# Tuning a minibinder against an S24 family peptidase

The target is an S24 family peptidase, or possibly one domain of it, from an uncultured Sphaerochaeta species: MHYCQEQGDSYLSFKGAVISEEIPDGGLSVPIITQRLSAGPGQPWTQADFIEAERLPILGRFIKPWQKENVFAAEVRGDSMTGIQLFDGDMAFFAKGEVEGDGIYVLTVDNEVYIKRVAFNPFDRKVTIKSENDRYEPMIVDCDRVVLVGKVIGWLHHHPY

The starting design is an 86-residue minibinder: GYEFQLGFAEDAEKGEMRILLMAENDKPDEKDFKEVAKEIKEIAKYYKEFTVYIDPSYFPSKESAEKLASLLKGIKVEIIDIKKLQ

In silico complex, binder last:
């Protein structure tokens, strides 16, 4: 078993059955959740509501067909992922419930939500949580403290003026 | 198929897009590289300026990163250390 704890829908109740929707020219309209993702000190994970009128159009060509109904977007806070050009204020999009394989994830540790690189060790029930910024040390935590929310597919960095 | 992670930087006023492309953790085959290269080429058509950044440290090997770069002829590709971008 690769996972520590799987996050079912019991923690993330997206009111109104809001899902991502295809739009013309191969785009995908992705709901934005109000929870900010920490690329730094943790953020309390709260029962997130979302505003159904706030949606992010993204390039759907990179989203796998089986993911398209479960993609959500959230704003990133902090600087612990800047080594891969994922910056404070970026909009990350992730596939909710996709929890296999090493990669970048939205996850909770002790009820605090993060966006981090995650590596699994199937033999010792531990997870390595790594920032993509050398100023921050990796954390090795027991699986029972970790809940995986979804695997990050990508992020949009809107270039300021 | 192999999974690629993508960062996008868009300047809609100038019609510019920069894509950061990473492929790690698995061994993508030639079909996987051809598929992602095809998708990148389709997206590039929507932008006046389009640049792909490739950091070989996020690929299974330097050779695999160069293989993908070779499939992106006609597109501006920069092989970089992404930690030096800003």
């Amino acid at each position: 078993m690769h996972y520590c704890q799987e996050q079912g829908d019991s923690y993330l109740s997206f009111k109104g059955a809001v899902i991502s929707e295809e739009i013309p020219d191969g785009g995908l309209s992705v709901p934005i959740i109000t929870q900010r993702l920490s690329a730094g000190p943790g953020q309390p994970w709260t029962q997130a509501d979302f505003i159904e009128a706030e949606r992010l159009p993204i390039l759907g060509r990179f989203i796998k067909p089986w993911q398209k109904e479960n993609v959500f977007a959230a704003e990133v806070r902090g600087d612990s992922m800047t080594g891969i050009q994922l910056f404070d204020g970026d909009m990350a999009f992730f596939a909710k419930g996709e929890v296999e394989g090493d990669g970048i994830y939205v996850l909770t540790v002790d009820n605090e939500v993060y966006i981090k690189r995650v590596a699994f060790n199937p033999f010792d029930r531990k997870v390595t949580i790594k920032s993509e910024n050398d100023r921050y040390e990796p954390m090795i935590v027991d699986c029972d403290r970790v809940v995986l929310v979804g695997k990050v597919i990508g992020w949009l960095h809107h270039h300021p003026y | 198929g192999y999974e690629f992670q993508l960062g996008f930087a868009e300047d809609a006023e100038k019609g510019e897009m920069r894509i950061l492309l990473m492929a790690e953790n698995d061994k993508p085959d030639e079909k996987d590289f051809k598929e992602v290269a095809k998708e990148i080429k389709e997206i590039a058509k929507y932008y006046k300026e389009f640049t792909v950044y490739i950091d070989p440290s996020y690929f299974p090997s330097k050779e695999s990163a160069e293989k993908l770069a070779s499939l992106l002829k006609g597109i501006k590709v920069e092989i970089i250390d992404i930690k030096k971008l800003q």

The site of interest includes a target strand running from Lys151 to His157. Around it lie a short helix from Lys64 to Trp66, the loop residues Phe62 and Ile63, another loop from Gly83 to Phe87, and the strand residues Ile104 and Arg117.

All structures and effects described here come from comparing computer predictions of the complex, and none was measured. Each round mutates the current lead, the best design so far, and is judged against it. The first lead is the starting design, which has no reliably predicted position on the target.

## Round 1: L6P

Leu6 sits in the binder's first strand and, without a dependable pose, has no contacts to assign. With proline in its place, predicted binding is reduced.

The variant does not dock convincingly either. Proline lacks the backbone NH that strands use for pairing, which may count against it here. Leu6 stays.

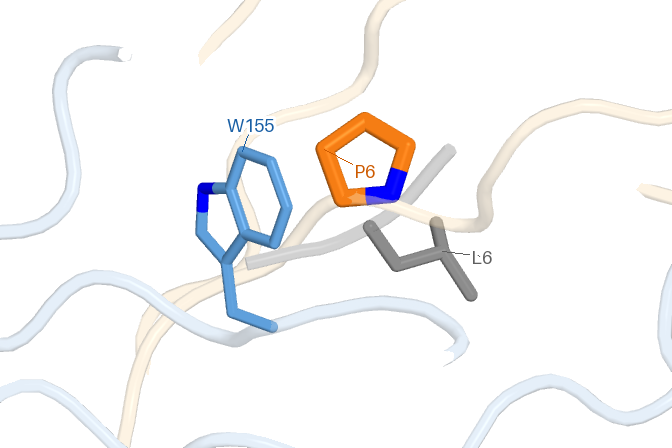
L6P near target Trp155, with the old binder laid onto the new pose; in the close-ups, old side chains are gray, new ones orange and target residues blue. Only one of the repeated predictions is pictured each time, with dashes for its possible hydrogen bonds; only those that persist from model to model count as bonds in the text.

## Round 2: D11E/E24N/I40L

These mutations lengthen an acid in the binder's first strand, remove a charge from a loop and swap isomers in the first helix. None of the original residues has a known target partner. Computed binding goes down.

The placement remains uncertain, so contacts offer no explanation, and the trio is dropped.

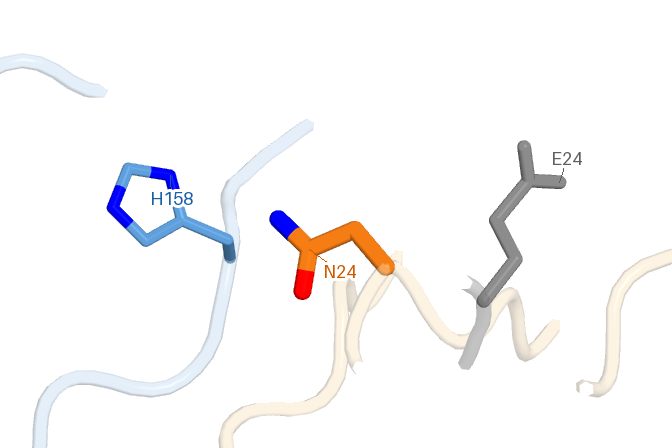
E24N and target His158, with the old binder laid onto the new pose.

## Round 3: E13W

Binder Glu13, a loop residue with no established contacts, becomes tryptophan. The variant is predicted to bind more weakly.

A large aromatic ring can anchor an interface if it finds a pocket, but no credible complex emerges here. The starting design remains the lead.

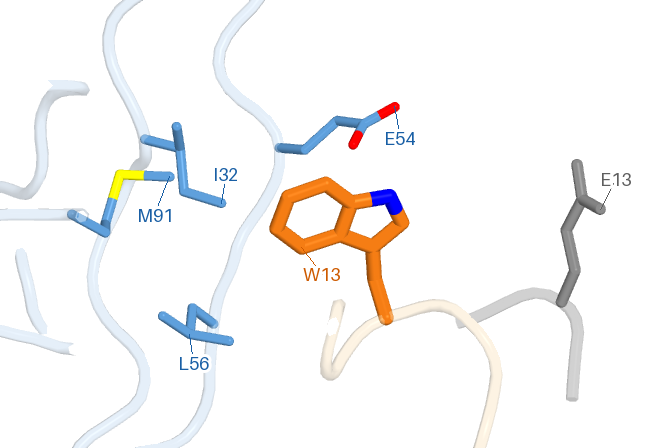
E13W with target Ile32, Glu54, Leu56 and Met91, the old binder laid onto the new pose.

## Round 4: L20W/E42I/Y58E

This round enlarges Leu20 in the binder's second strand, makes helix residue Glu42 hydrophobic and puts an acid in place of loop residue Tyr58. Their original contacts are likewise unknown. The combination is predicted to be deleterious.

With the docking still unresolved, no single mutation can be blamed, and none is kept.

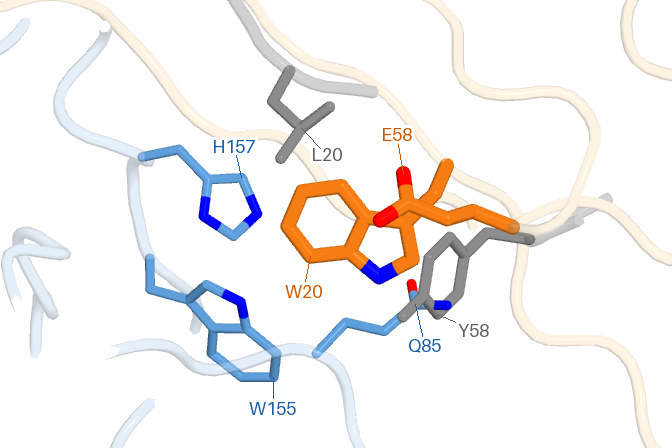
L20W and Y58E with target Gln85, Trp155 and His157, the old binder laid onto the new pose.

## Round 5: E10D

Glu10, in the binder's first strand and also without an assignable partner, is shortened by a methylene while keeping its charge. Predicted binding is reduced.

There is again no trustworthy pose to explain why, and Glu10 is retained.

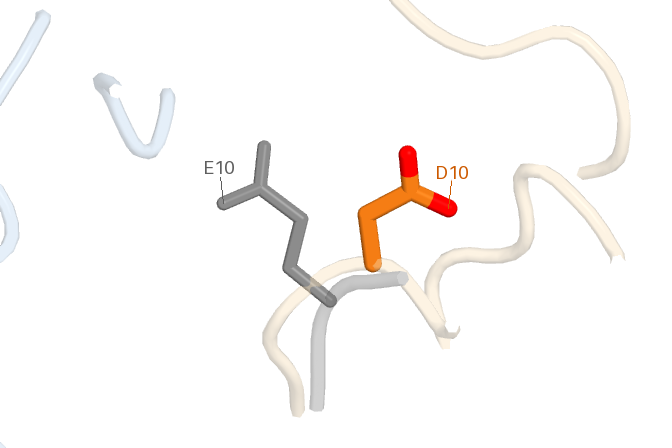
E10D, with the old binder laid onto the new pose and no target residue near enough to draw.

## Round 6: L6I/F8L/I43F

Three hydrophobic binder residues with no defined contacts are reshaped: Leu6 and Phe8 in the first strand, and Ile43 in the first helix. Predicted binding is greatly improved, and a confident pose appears.

The binder's first strand now pairs with the target's. Ile6 makes backbone hydrogen bonds with target Ile153 and Trp155, and Leu8 continues the ladder with Trp155 and His157. The side chains meet a hydrophobic patch: Ile6 rests on target Phe62, Leu8 on Ile58 and Leu156, and Phe43 on Ile58.

Isoleucine favors strand geometry, and leucine may fit beside the target strand better than phenylalanine does, but the mutations arrive together and share the credit. This variant becomes the current lead.

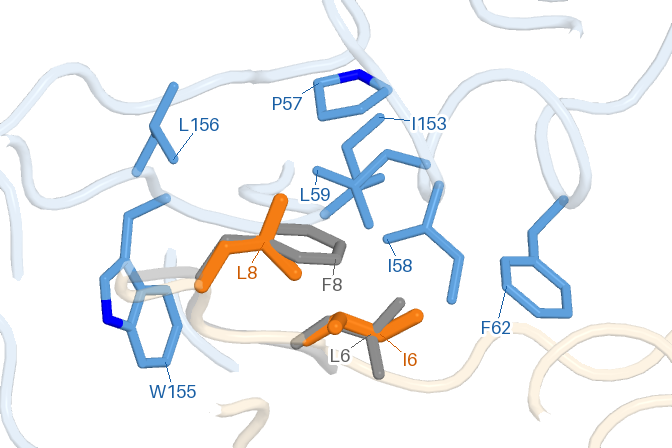
F8L and L6I among target Pro57, Ile58, Leu59, Phe62, Ile153, Trp155 and Leu156.

## Round 7: A9Y

Binder Ala9, on the other face of the paired strand, only grazes target His157. With tyrosine here, computed binding goes up.

Tyr9 lies against target Gln85 and His157 and hydrogen bonds to Trp155 and the backbone of Gln85. Tyrosine probably suits this partly polar surface because it offers both a ring for packing and a hydroxyl for bonding. The gain belongs to this one mutation, which joins the lead.

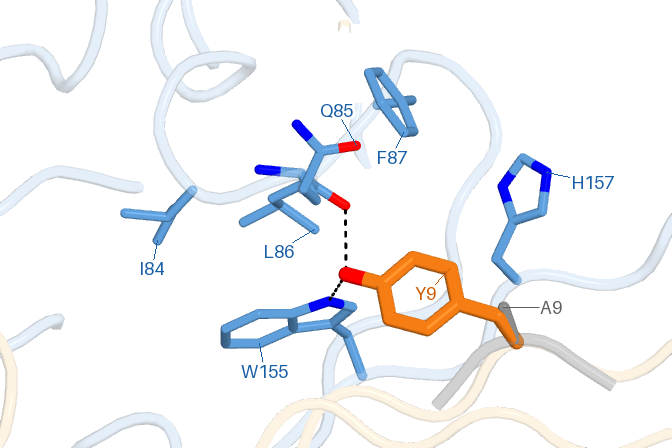
A9Y with target Ile84, Gln85, Leu86, Phe87, Trp155 and His157.

## Round 8: Q5D/Y9G/N25T

In the binder's first strand, Gln5 brushes target Val152 and Ile153, while Tyr9 engages Gln85, Trp155 and His157. Loop residue Asn25 touches target Asp102. Replacing them with aspartate, glycine and threonine is predicted to be strongly deleterious.

The complex loses its defined pose. Removal of the tyrosine ring is unlikely to be the whole story, since the binder docked with alanine there. Glycine and aspartate are both poor strand formers and may undermine the pairing itself. The lead is unchanged.

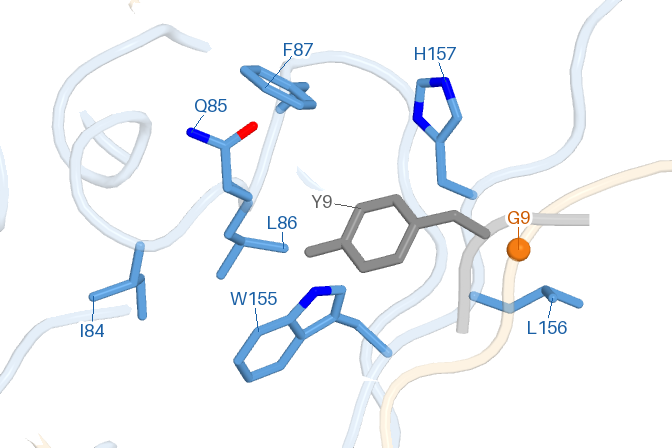
Y9G beside target Ile84 to Phe87 and Trp155 to His157, with the variant laid onto the earlier design's pose.

## Round 9: E39N

Glu39, in the binder's first helix, rests against target Arg61 and forms a salt bridge with it. When it becomes asparagine, predicted binding is essentially unchanged.

Asn39 gives up the charge pairing but touches both Arg61 and Phe62. Elsewhere, binder Glu10 gains contact with target His158, and binder Ile82 loses a backbone hydrogen bond to Gln85. Either these changes offset one another or the salt bridge contributes little. The lead keeps Glu39 in this round.

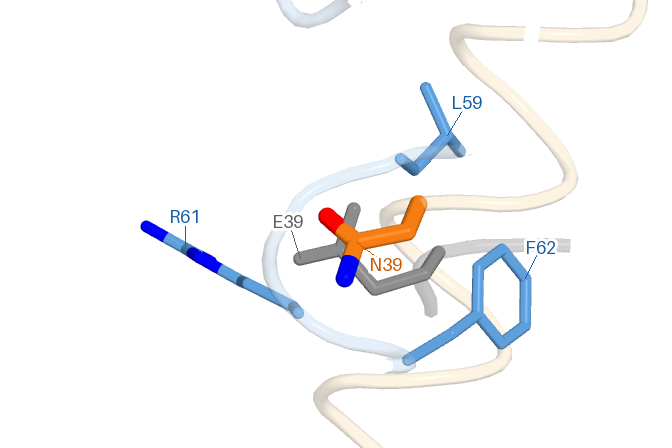
E39N with target Leu59, Arg61 and Phe62.

## Round 10: I6N/L8Q/Y58N

Besides pairing through their backbones, binder Ile6 and Leu8 together cover target Ile58, Leu59, Phe62 and Leu156. The binder's Tyr58 leans on target Ile84 and hydrogen bonds to Glu132. With amide side chains at all three positions, the design is predicted to bind far more weakly.

No reliable pose survives. The new residues could still make backbone hydrogen bonds in principle, which suggests that pairing needs support from nonpolar side chains, although the loss of Tyr58 may also contribute. All three mutations are discarded.

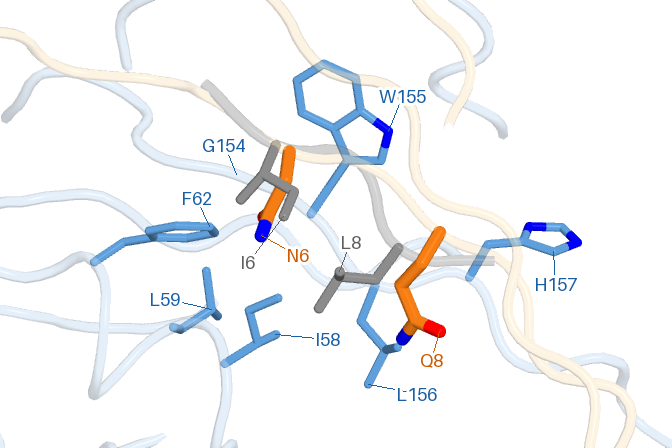
I6N and L8Q with target Ile58, Leu59, Phe62 and Gly154 to His157, the variant laid onto the earlier design's pose.

## Round 11: Q5I/G15N/E39N

Binder Gln5 makes only glancing contact with target Val152 and Ile153. Gly15, in the second strand, has no consistent target contact, and Glu39 holds its salt bridge with Arg61. With isoleucine at 5 and asparagine at the other two, predicted binding is improved.

Ile5 settles against target Ile104, Ile153 and Trp155. Asn15 makes no lasting contact, and Asn39 just skims Phe62, Lys64 and Pro65. The pose shifts: binder Glu10 gains packing with target His158, while binder Ile6 and Val36 leave Phe62, and Met22 leaves Ile84.

Ile5 is the likeliest contributor, since it puts a strand-favoring hydrophobe on a nonpolar surface and E39N alone was neutral, though this round does not isolate it. All three mutations pass into the new lead.

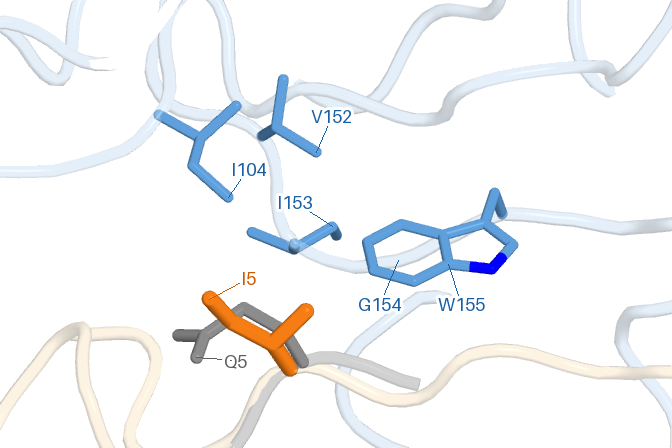
Q5I with target Ile104, Val152, Ile153, Gly154 and Trp155.

## Round 12: Y2F/L8I/E35T

Tyr2, in the binder's opening loop, nestles among target Pro65, Lys68, Ala95, Glu98 and Ile153 and hydrogen bonds to Asn70. Leu8 now contacts target Trp66 and Leu156, and helix residue Glu35 lightly touches Lys64. After these conservative-looking swaps and the shortening of Glu35, computed binding goes down sharply.

Neither Phe2 nor Thr35 holds a steady contact. Ile8 keeps the backbone pairing and Leu156 but trades Trp66 for Ile58. As the pose shifts, binder Glu10 loses its hydrogen bond and packing with target His158. The tyrosine hydroxyl may be what holds the ring of residue 2 in place, but altered branching at position 8 could matter too. The lead stands.

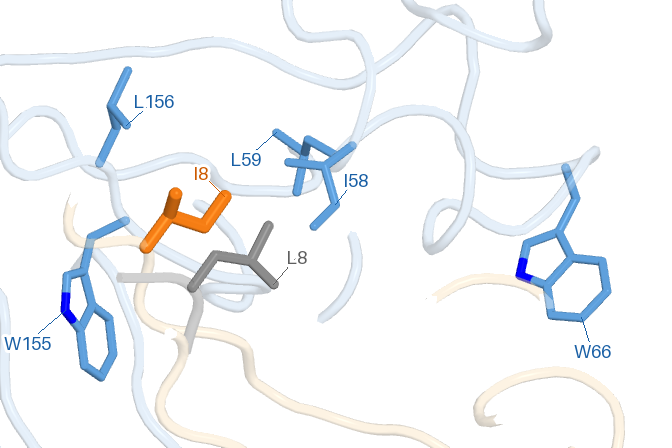
L8I with target Ile58, Leu59, Trp66, Trp155 and Leu156.

## Round 13: L8A/Y9I/L20K

Binder Leu8 sits against target Trp66 and Leu156, Tyr9 against Gln85, Trp155 and His157, and Leu20 against Gln85. Changing them to alanine, isoleucine and lysine leaves predicted binding greatly reduced.

Ala8 retains its backbone hydrogen bonds but has no side-chain packing. Ile9 reaches only His157 and cannot replace the tyrosine's hydrogen bonds. Lys20 keeps contact with Gln85 and adds a bond to its backbone.

In the shifted pose, binder Ile6, Met22 and Lys83 pick up target Phe62, Ile84 and Gly83 respectively, while Glu10 loses its packing on His158. The gains apparently cannot make up for stripping side-chain contacts from the paired strand, and the variant is set aside.

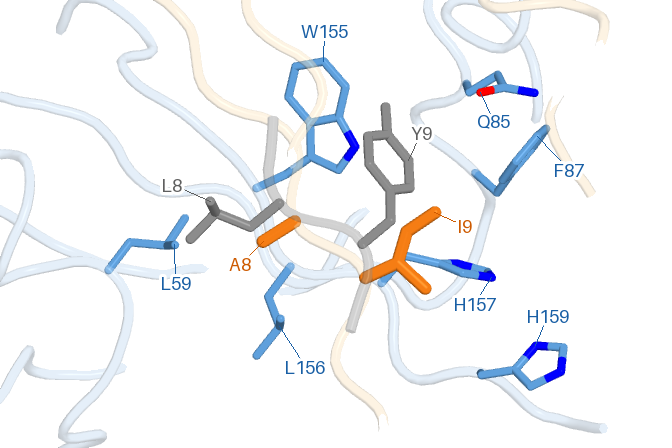
L8A and Y9I with target Leu59, Gln85, Phe87, Trp155, Leu156, His157 and His159.

## Round 14: I5R

Binder Ile5 contacts target Ile104, Ile153 and Trp155. Arginine at this position is predicted to be deleterious.

Arg5 still lies along Ile104 and Trp155, but it loses Ile153 and brings a positive charge close to target Arg117. The pose shifts, adding contacts from binder Ile6 to Phe62 and from Asn39 to Arg61. Charge repulsion and poorer packing probably explain the loss, supporting a compact hydrophobe here. Ile5 stays.

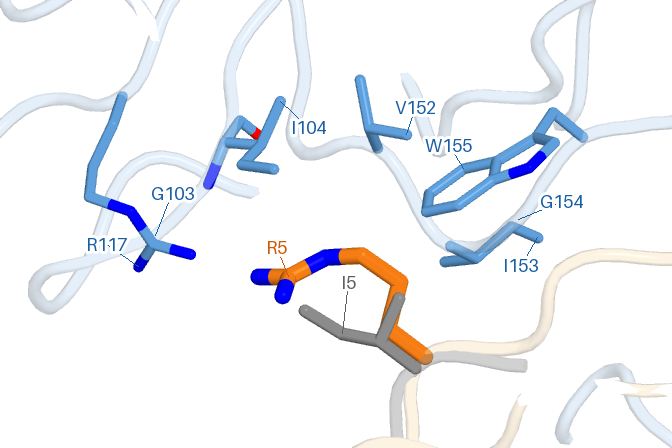
I5R with target Gly103, Ile104, Arg117 and Val152 to Trp155.

## Round 15: E10Y/F43L/L85D

Binder Glu10 pairs with the backbone of target His157 and both packs against and hydrogen bonds to His158. Helix residue Phe43 touches target Ile63, and the binder's Leu85, near its C-terminus, touches the target's Gln85. The triple mutant is predicted to bind much more weakly.

The binder adopts a different pose. Tyr10 now pairs with the backbone of Ile153, contacts Ile104 and Trp155, and hydrogen bonds to Arg117. Leu43 moves to Gln85, and Asp85 forms a salt bridge with Arg61. These contacts look reasonable individually, but they seem a poor exchange for the earlier strand alignment. It is unclear which mutation drives the move, and none is adopted.

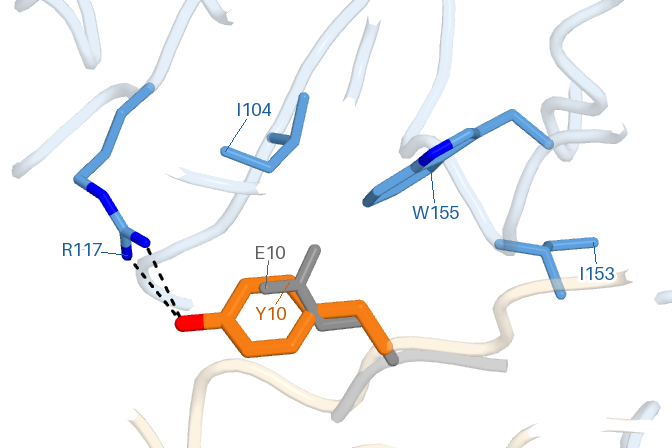
E10Y with target Ile104, Arg117, Ile153 and Trp155, the old binder laid onto the new pose.

## What this target wants from a binder

The best design overall comes from round 11 and carries Q5I/L6I/F8L/A9Y/G15N/E39N/I43F. It has a confidently modelled interface and is predicted to bind far more tightly than the starting design: GYEFIIGLYEDAEKNEMRILLMAENDKPDEKDFKEVAKNIKEFAKYYKEFTVYIDPSYFPSKESAEKLASLLKGIKVEIIDIKKLQ

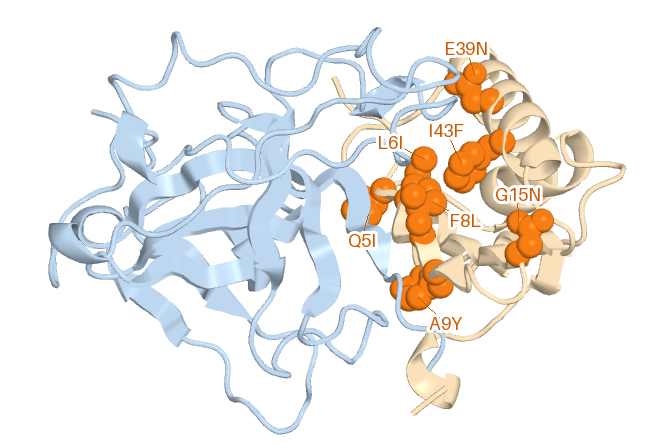
The whole final complex, with the target pale blue, the binder pale orange and side chains that differ from the start shown as orange spheres.

The predictions favor a binder strand that pairs with target Ile153, Trp155 and His157 through the backbones of positions 6, 8 and 10. On one face, they favor leucine at 8, against Trp66 and Leu156, next to a strand-forming isoleucine at 6. On the other, they favor a branched hydrophobe at 5 for Ile104, Ile153 and Trp155, and tyrosine at 9 for packing and hydrogen bonding around Gln85, Trp155 and His157.

Tyr2, bonded to target Asn70, and Glu10, bonded to His158, appear to secure the ends of this strand, though neither was tested alone in a docked design. Around it, binder Glu42, Phe43 and Tyr46 cover target Phe62 and Ile63. Binder Leu20, Tyr58, Ile82 and Leu85 meet target Ile84 and Gln85, Met22 rests on Trp155, and Glu24 forms a salt bridge with Arg117.

The predictions argue against a positive charge at position 5, close to Arg117. Less directly, since most of the evidence comes from combined mutations, they disfavor poor strand formers in the pairing segment, polar side chains at 6 and 8, and smaller ones at 8 and 9. A salt bridge to Arg61 appears dispensable. The favored design pairs its backbone with the target's strand and supports that pairing with well-fitted side chains on both faces.